# Designing a minibinder against RecX

The binder covers a largely helical surface of the regulatory protein RecX from a Bacillota bacterium. This surface is rich in arginine and lysine and also has a small nonpolar patch.

Target sequence: MSDCQLKKAREIAYRMLAGKARTEKQVRDRLQQKGIAPEAAEAVIRELLELGYVDDRKFAREYIAWRLEGKPLGPCRMRAALLAAGVERKVADEELAAVFTSGVEDEQADRCLSRLLTGKGRDGRKLLKSLLNRGFSMPAAKRALSRLGIAWQDGDE

Starting binder, 90 residues: DILEELIEYILDNLEDFEDDEEYVYEDDGDEFFIEIEKDDDDDEYYATVYTPIPDDDGDVVLQYIYIKIDIKDDGDNYIVDYTIDYIKLN

This is the structural model for those sequences.
């Protein structure tokens, strides 16, 4: 493992982290994509973990907070995004459970439905699909539609 | 091929995408969610496309397409690599 490889790996990793929080997997994958040898990549990742500059639980917490303040998503979709980023399922589940307490999913579904109505009209079947696509549970999506009096079923299935 | 359509859409709109934004491509009633990041130093883009796919058991599976785009020849050409992954929500 050369000092040149190690220096390049550090430059890439620190530039990634200067922009926003990253998971361990995201850093590892980018270093591989940039042609960094595995030994250099793992050495830099170990350093970042020891310094606390990479922290998958913190990433999960920040991601969930960011989604709750931005465009609404359901918890199932947030979990998938965290898993795709490389966060362990146990960590993702714990951080989501801490946030999605009683009523939170319904509040987010209402926010999401409000935004969808400005762009998609009032076709209840399409709205239900859009809420499910955004990770809301079937019961939460149906409750949100019911609260606005939007029929999501026309008698056929 | 929907993958070809997604790649063309992304390439046609590369400079219009912003970091921290999620875009929706609709095809035949299906929604494809797109996030893109530009690597400032290397004329590269990294796109993540995902779409929910219901399976036969009623669970939801997310299809993820990870796309790397390298800009070549002063913006006249692109090299595109991608991988596909599936994540079960339950």
């Amino acid at each position: 493992m050369s000092d040149c490889q190690l220096k390049k790996a550090r430059e890439i990793a620190y530039r990634m982290l200067a922009g926003k929080a990253r998971t361990e997997k995201q850093v590892r994958d980018r270093l591989q994509q940039k042609g960094i040898a595995p030994e250099a990549a793992e050495a830099v990742i170990r350093e970042l973990l020891e310094l606390g500059y990479v922290d998958d639980r913190k990433f999960a917490r920040e991601y969930i907070a960011w989604r709750l303040e931005g465009k609404p998503l359901g918890p199932c979709r947030m979990r998938a995004a965290l898993l795709a980023a490389g966060v362990e399922r146990k960590v993702a589940d714990e951080e989501l459970a801490a946030v999605f307490t009683s009523g939170v999913e319904d509040e987010q579904a209402d926010r999401c439905l409000s935004r969808l109505l400005t762009g998609k009209g009032r076709d209840g079947r399409k709205l239900l699909k859009s809420l499910l696509n955004r990770g809301f549970s079937m019961p939460a999506a149906k409750r949100a539609l019911s609260r606005l009096g939007i029929a999501w079923q026309d008698g056929d299935e | 091929d929907i993958l070809e359509e997604l790649i063309e859409y992304i390439l046609d709109n590369l400079e219009d995408f912003e970091d921290d934004e999620e875009y929706v491509y609709e095809d035949d009633g299906d929604e494809f969610f797109i996030e893109i990041e530009k690597d400032d130093d290397d004329d590269e883009y990294y796109a993540t496309v995902y779409t929910p796919i219901p399976d036969d058991d009623g669970d939801v599976v997310l299809q993820y397409i990870y796309i790397k785009i390298d800009i070549k020849d002063d913006g006249d050409n692109y090299i595109v690599d991608y991988t596909i992954d599936y994540i079960k929500l339950n």

All structures and binding outcomes here are predictions, with no affinity measurements behind them. Each mutant is made from, and compared with, the parent sequence, meaning the best design so far. Residues belong to the binder unless marked as the target's.

## D39->V

D39, on strand 2, forms a salt bridge with target K34. How would you characterise the impact of D39->V on the bound state?

Result: The modelled bound state is greatly destabilised, and the parent stays. No reliable binding arrangement emerges, perhaps because valine cannot pair with the lysine's charge.

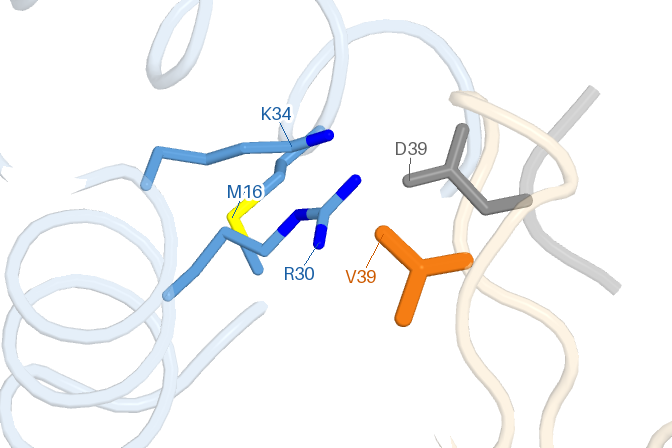
D39->V near target M16, R30 and K34, with the old side chain gray, the new one orange and target residues blue. Only one of the repeated predictions is pictured each time, with dashes for its possible hydrogen bonds; the text counts only contacts that most of the models share.

## E26->G and E37->Q

E26 on strand 1 pairs with target K120, and E37 on strand 2 with target R22 and R30. Assume both mutations are introduced. Is binding predicted to drop?

Result: Yes, sharply, so the parent stays. The binder cannot be placed with confidence. Lost charge or a strand loosened by glycine could be responsible, but neither mutation is tested alone.

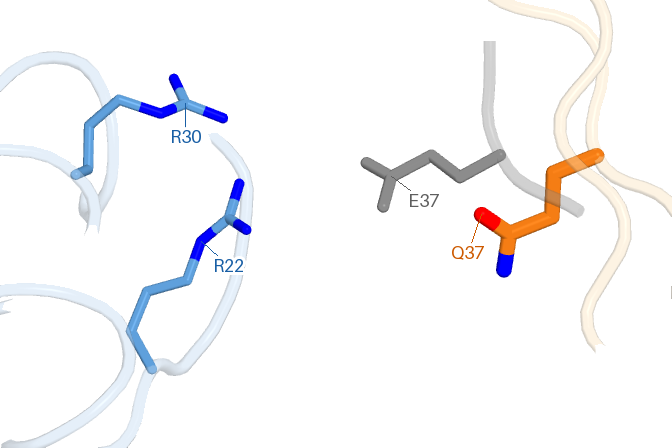
E37->Q beside target R22 and R30.

## Y50->F

Y50, on strand 3, lies against target R77. Is Y50->F affinity-enhancing, affinity-reducing or affinity-neutral?

Result: It is predicted to be affinity-neutral and is not carried forward. Phenylalanine rests on the same arginine, suggesting that the hydroxyl adds little.

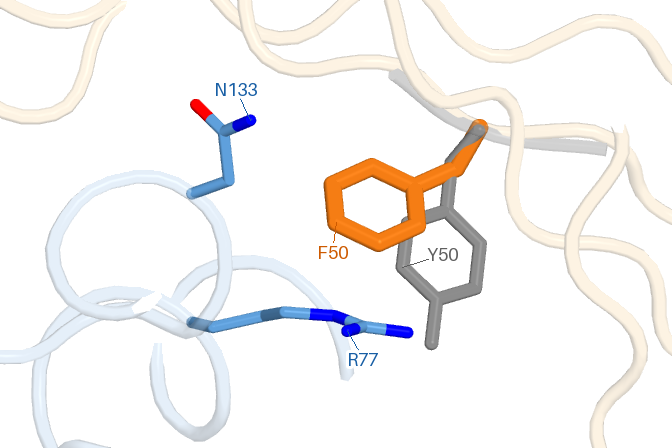
Y50->F near target R77 and N133.

## Y50->Q and L89->V

Y50 touches target R77. Loop residue L89 contacts target C76 and A80, with a backbone hydrogen bond to target R79. Would you keep this double mutant or drop it?

Result: Keep it; predicted binding improves, and it becomes the parent sequence. Q50 both touches and hydrogen-bonds to target R77. V89 nestles against target C76, R79 and A80, with a backbone bond to target R89. Polar pairing, a better fit or both may explain the gain.

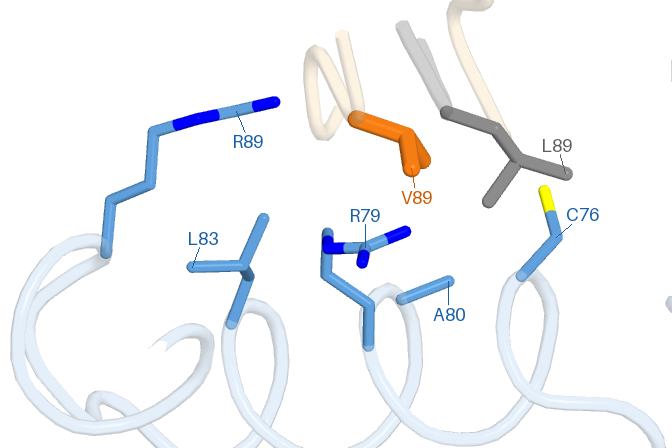
L89->V among target C76, R79, A80, L83 and R89.

## Y46->N

Y46, on strand 3, rests against target R30 and Q33. How does Y46->N affect the bound state?

Result: The computed bound state is about as stable, and the parent stays. N46 makes no lasting target contact, so the ring seems dispensable.

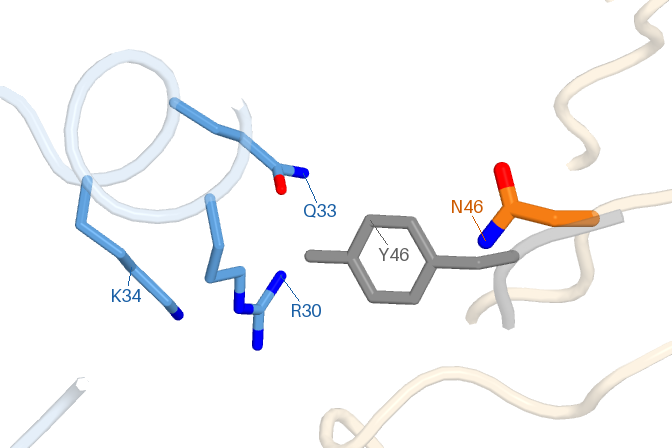
Y46->N beside target R30, Q33 and K34.

## E35->I

E35, on strand 2, forms a salt bridge with target R67. With E35->I, is binding predicted to drop?

Result: Yes, steeply, and the mutant is discarded. No dependable complex emerges. Burying the arginine's charge against a nonpolar branch could be costly, although no contacts confirm this.

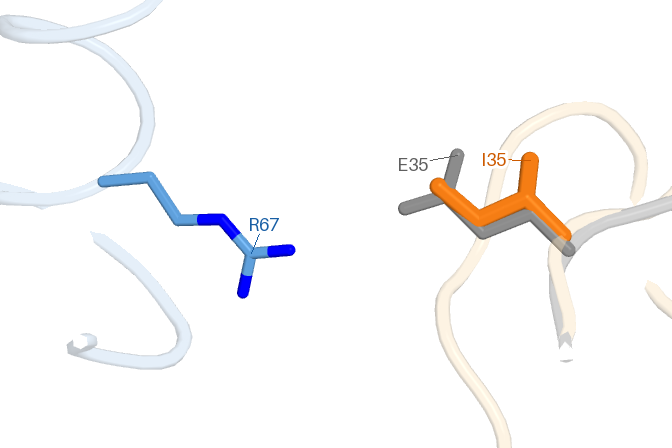
E35->I near target R67, with the mutant laid onto the parent's pose.

## Y66->W

Y66, on strand 4, hydrogen-bonds to the backbone of target A84. Does Y66->W enhance affinity, reduce it or leave it level?

Result: Predicted affinity is about level, so tyrosine stays. Tryptophan leans on target A84, and this packing may offset the lost hydrogen bond.

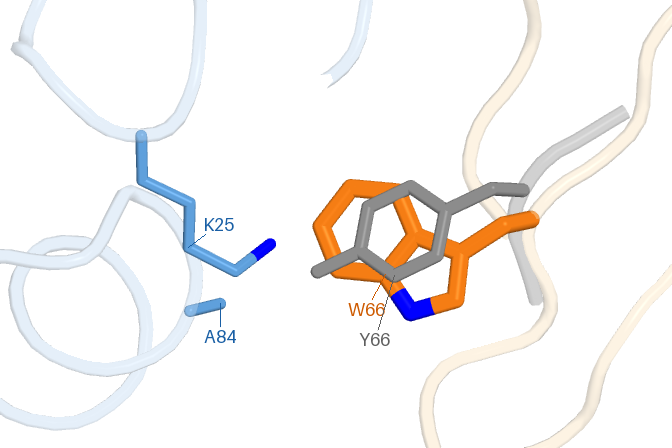
Y66->W near target K25 and A84.

## K68->Y

K68, on strand 4, only grazes target Q33. Would you keep K68->Y or drop it?

Result: Keep it; modelled binding improves, making this the parent sequence. Y68 settles against target Q33. The ring probably offers more surface, and removing a positive charge may also suit this basic target.

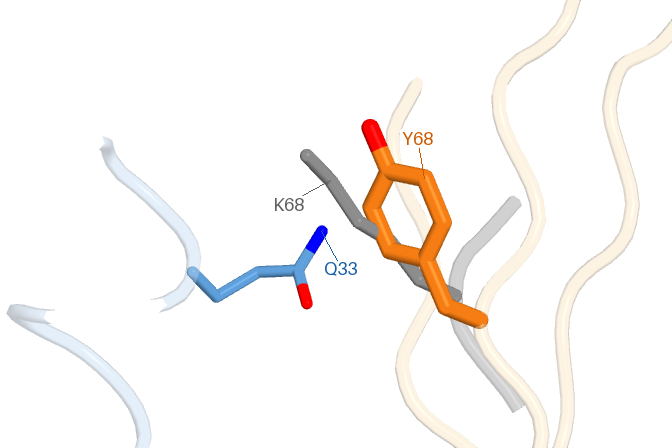
K68->Y beside target Q33.

## F33->L and Y46->W

F33, on strand 2, lies against target R77, N133 and R134, while Y46 touches target R30 and Q33. What do these mutations do to the bound state?

Result: It is predicted to be strongly destabilised, and the parent stays. L33 merely brushes target R77, whereas W46 keeps its neighbours and adds a hydrogen bond to target Q33. Losing the F33 ring is a plausible cause, though the effects are not separated.

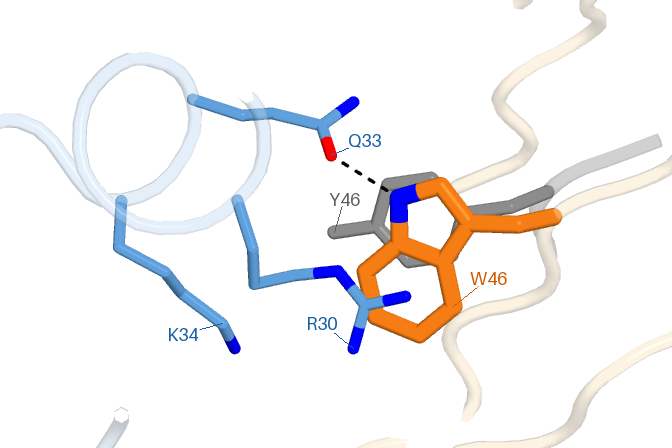
Y46->W beside target R30, Q33 and K34.

## E31->K

E31, on strand 2, forms salt bridges with target K120 and R134, a hydrogen bond with target S130 and a backbone bond with target N133. Assume E31->K is introduced. Is binding predicted to drop?

Result: Yes, by a wide margin, so glutamate stays. The mutant finds no convincing placement, probably because lysine repels the basic residues that glutamate attracts.

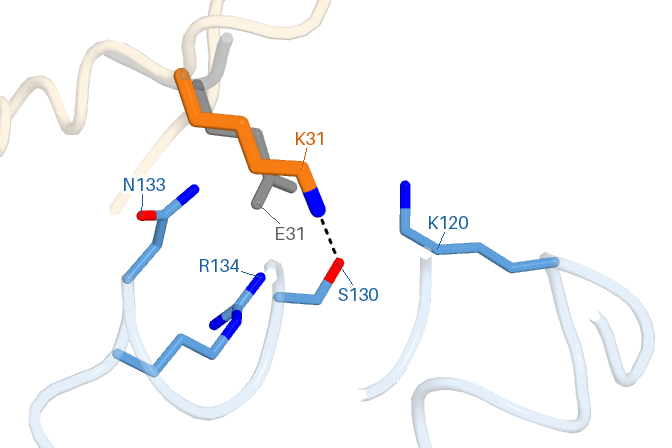
E31->K among target K120, S130, N133 and R134.

## Q50->Y and V89->L

Q50 hydrogen-bonds to target R77, and V89 sits against target C76, R79 and A80. Is restoring both starting residues affinity-enhancing, affinity-reducing or affinity-neutral?

Result: It is computed to be affinity-reducing, and the parent stays. Y50 touches target R77 without the hydrogen bond, and the backbone bond at position 89 returns from target R89 to target R79. This supports Q50 and V89 as a pair.

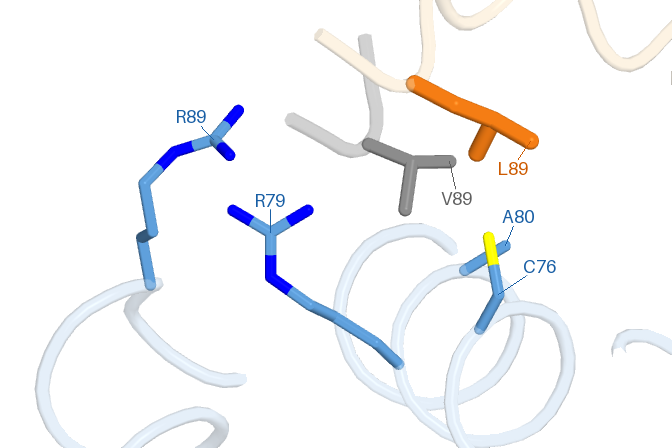
V89->L among target C76, R79, A80 and R89.

## I53->R and V89->I

I53, on strand 3, contacts target R77 and N133, with a backbone bond to the latter. V89 touches target C76, R79 and A80. Would you keep this mutant or drop it?

Result: Drop it; predicted binding suffers. R53 has no stable contact, and I89 packs only against target C76, with a backbone bond to target R79. Added positive charge or poorer packing could account for the loss.

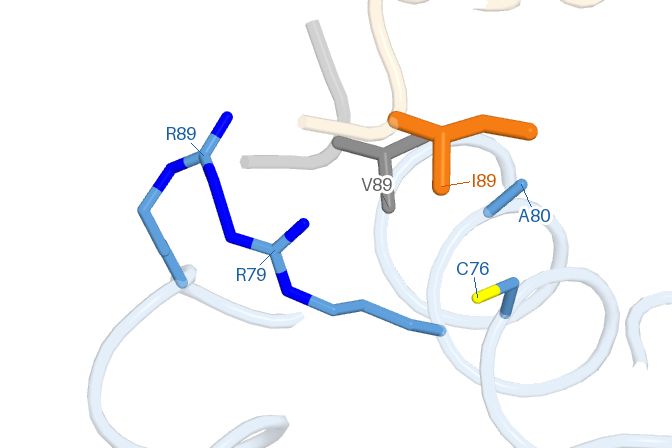
V89->I among target C76, R79, A80 and R89.

## E35->N

E35 pairs with target R67. How would you characterise the impact of E35->N on the bound state?

Result: Its predicted stability is essentially unaltered, and the parent stays. N35 has no persistent contact, so the salt bridge appears optional. The E35->I penalty therefore more likely reflects isoleucine's shape or nonpolar character.

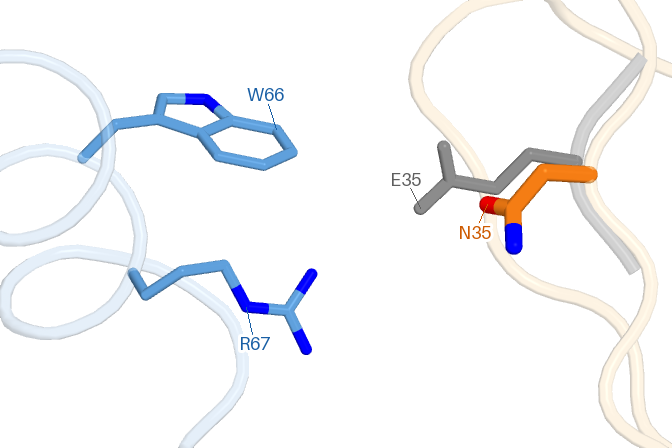
E35->N near target W66 and R67.

## Y66->L

Y66 hydrogen-bonds to the backbone of target A84. Assume Y66->L is introduced. Is binding predicted to drop?

Result: No, it is predicted to rise, and this becomes the parent sequence. L66 meets target A84, while D20 gains contact with target W66 and E22 pairs with target R77. Tryptophan touches the same alanine without benefit, so leucine's smaller size may let the binder seat better.

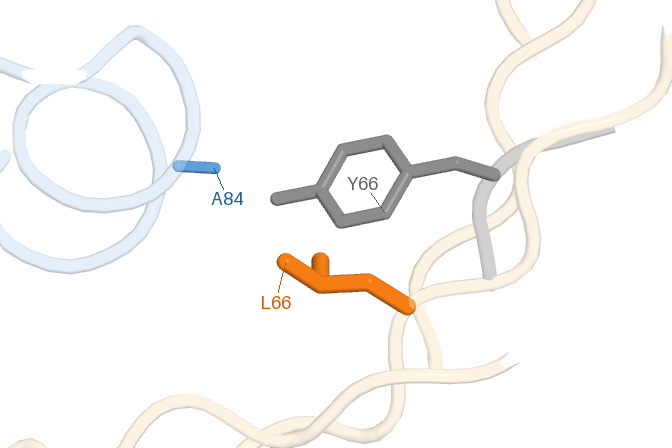
Y66->L beside target A84, with the old binder laid onto the new pose.

## P52->L

P52, on strand 3, rests on target N133. How would you categorise the effect of P52->L on affinity?

Result: It is predicted to be affinity-reducing, so proline stays. L52 touches target R77 instead, and hydrogen bonds from G29 to target K129 and from E31 to target N133 disappear. Proline may maintain a local shape that supports them.

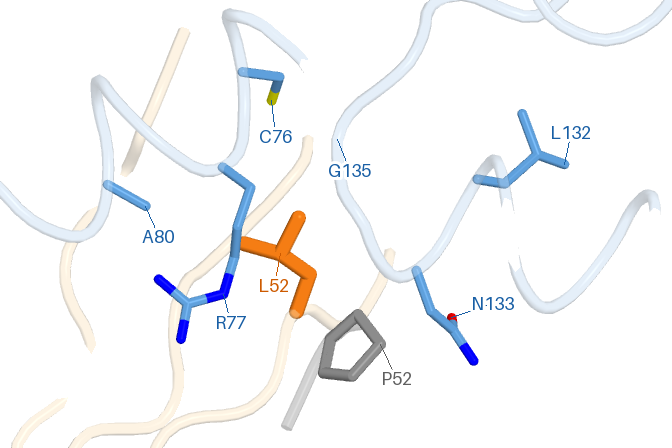
P52->L near target C76, R77, A80 and N133.

## Q50->F and Y64->V

Q50 hydrogen-bonds to target R77. Y64, on strand 4, contacts target R77 and A80 and bonds to the backbone of target N133. Would you keep this mutant or drop it?

Result: Drop it; computed binding weakens. F50 lies against target R77 and A81, and V64 against target A84. Neither side chain can replace the lost hydrogen bonds, which may explain their joint cost.

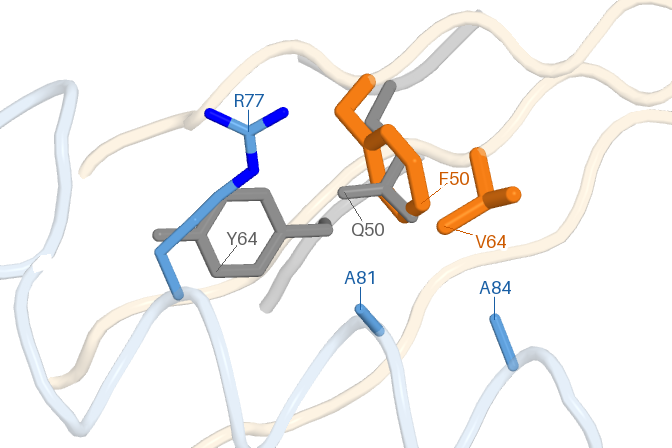
Y64->V and Q50->F near target R77, A81 and A84, with the old binder laid onto the new pose.

## D20->S and P52->L

Loop residue D20 pairs with target K20, touches target W66 and makes a backbone bond to target K71. P52 rests on target N133. How do these mutations affect the bound state?

Result: The modelled bound state is severely destabilised, and the parent stays. No trustworthy placement emerges. The loss exceeds that of P52->L alone, suggesting that D20 contributes, perhaps through its charge.

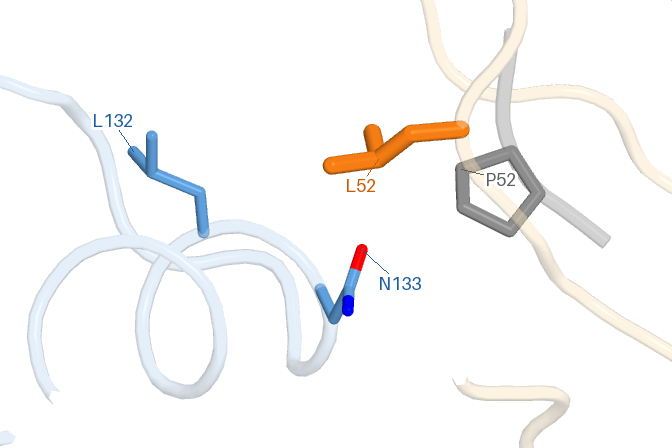
P52->L near target L132 and N133.

## D41->N

Loop residue D41 lies against target R15 and forms a salt bridge with it. With D41->N, is binding predicted to drop?

Result: No, it is predicted to stay about level, and the parent is retained. N41 still touches the arginine, so the charge seems unnecessary here.

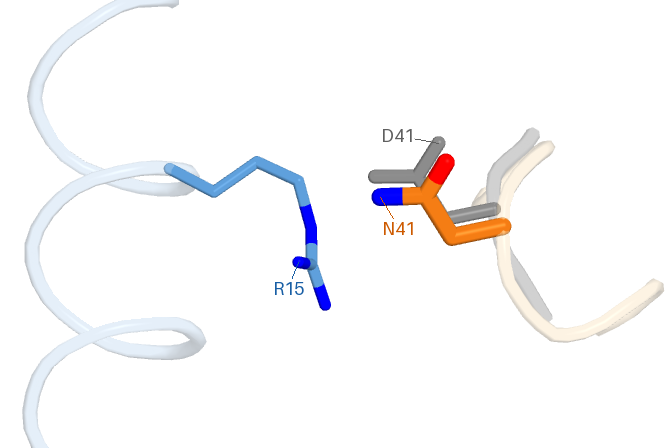
D41->N beside target R15.

## What RecX wants from a binder

The best design carries Y50->Q, Y66->L, K68->Y and L89->V, and is predicted to bind far better than the start.

Final sequence: DILEELIEYILDNLEDFEDDEEYVYEDDGDEFFIEIEKDDDDDEYYATVQTPIPDDDGDVVLQYILIYIDIKDDGDNYIVDYTIDYIKVN

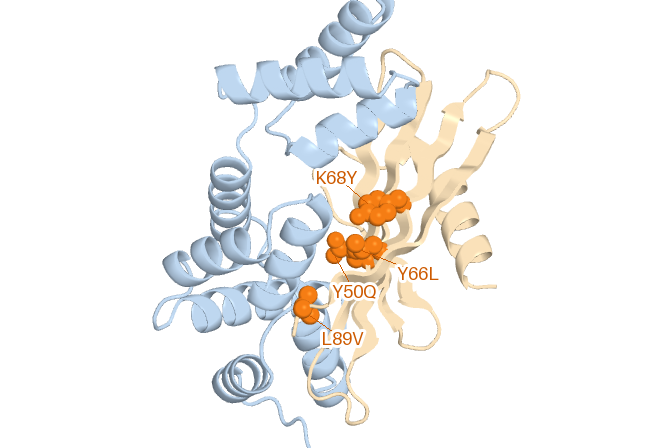
The final complex, with the target pale blue, the binder pale orange and side chains that differ from the start as orange spheres.

The predictions favour an acidic binder for this basic surface. The clearest cases are E31 and D39, with support from double mutants for D20 and for E26 or E37. Positions 35 and 41 tolerate neutral asparagine.

Near the target's C76 to A84 patch, the predictions favour compact nonpolar side chains: leucine at 66, and valine at 89 together with a hydrogen-bonding glutamine at 50. They also favour retaining P52 and, less certainly, I53 and the rings of F33 and Y64. Tyrosine is preferred to lysine at 68, although its contact with target Q33 does not persist in the final complex. Position 46 appears not to need a ring.

The changes to avoid, by these predictions, are positive charge at 31 and possibly 53, branched nonpolar replacements for the acids at 35 and 39, and leucine at 52.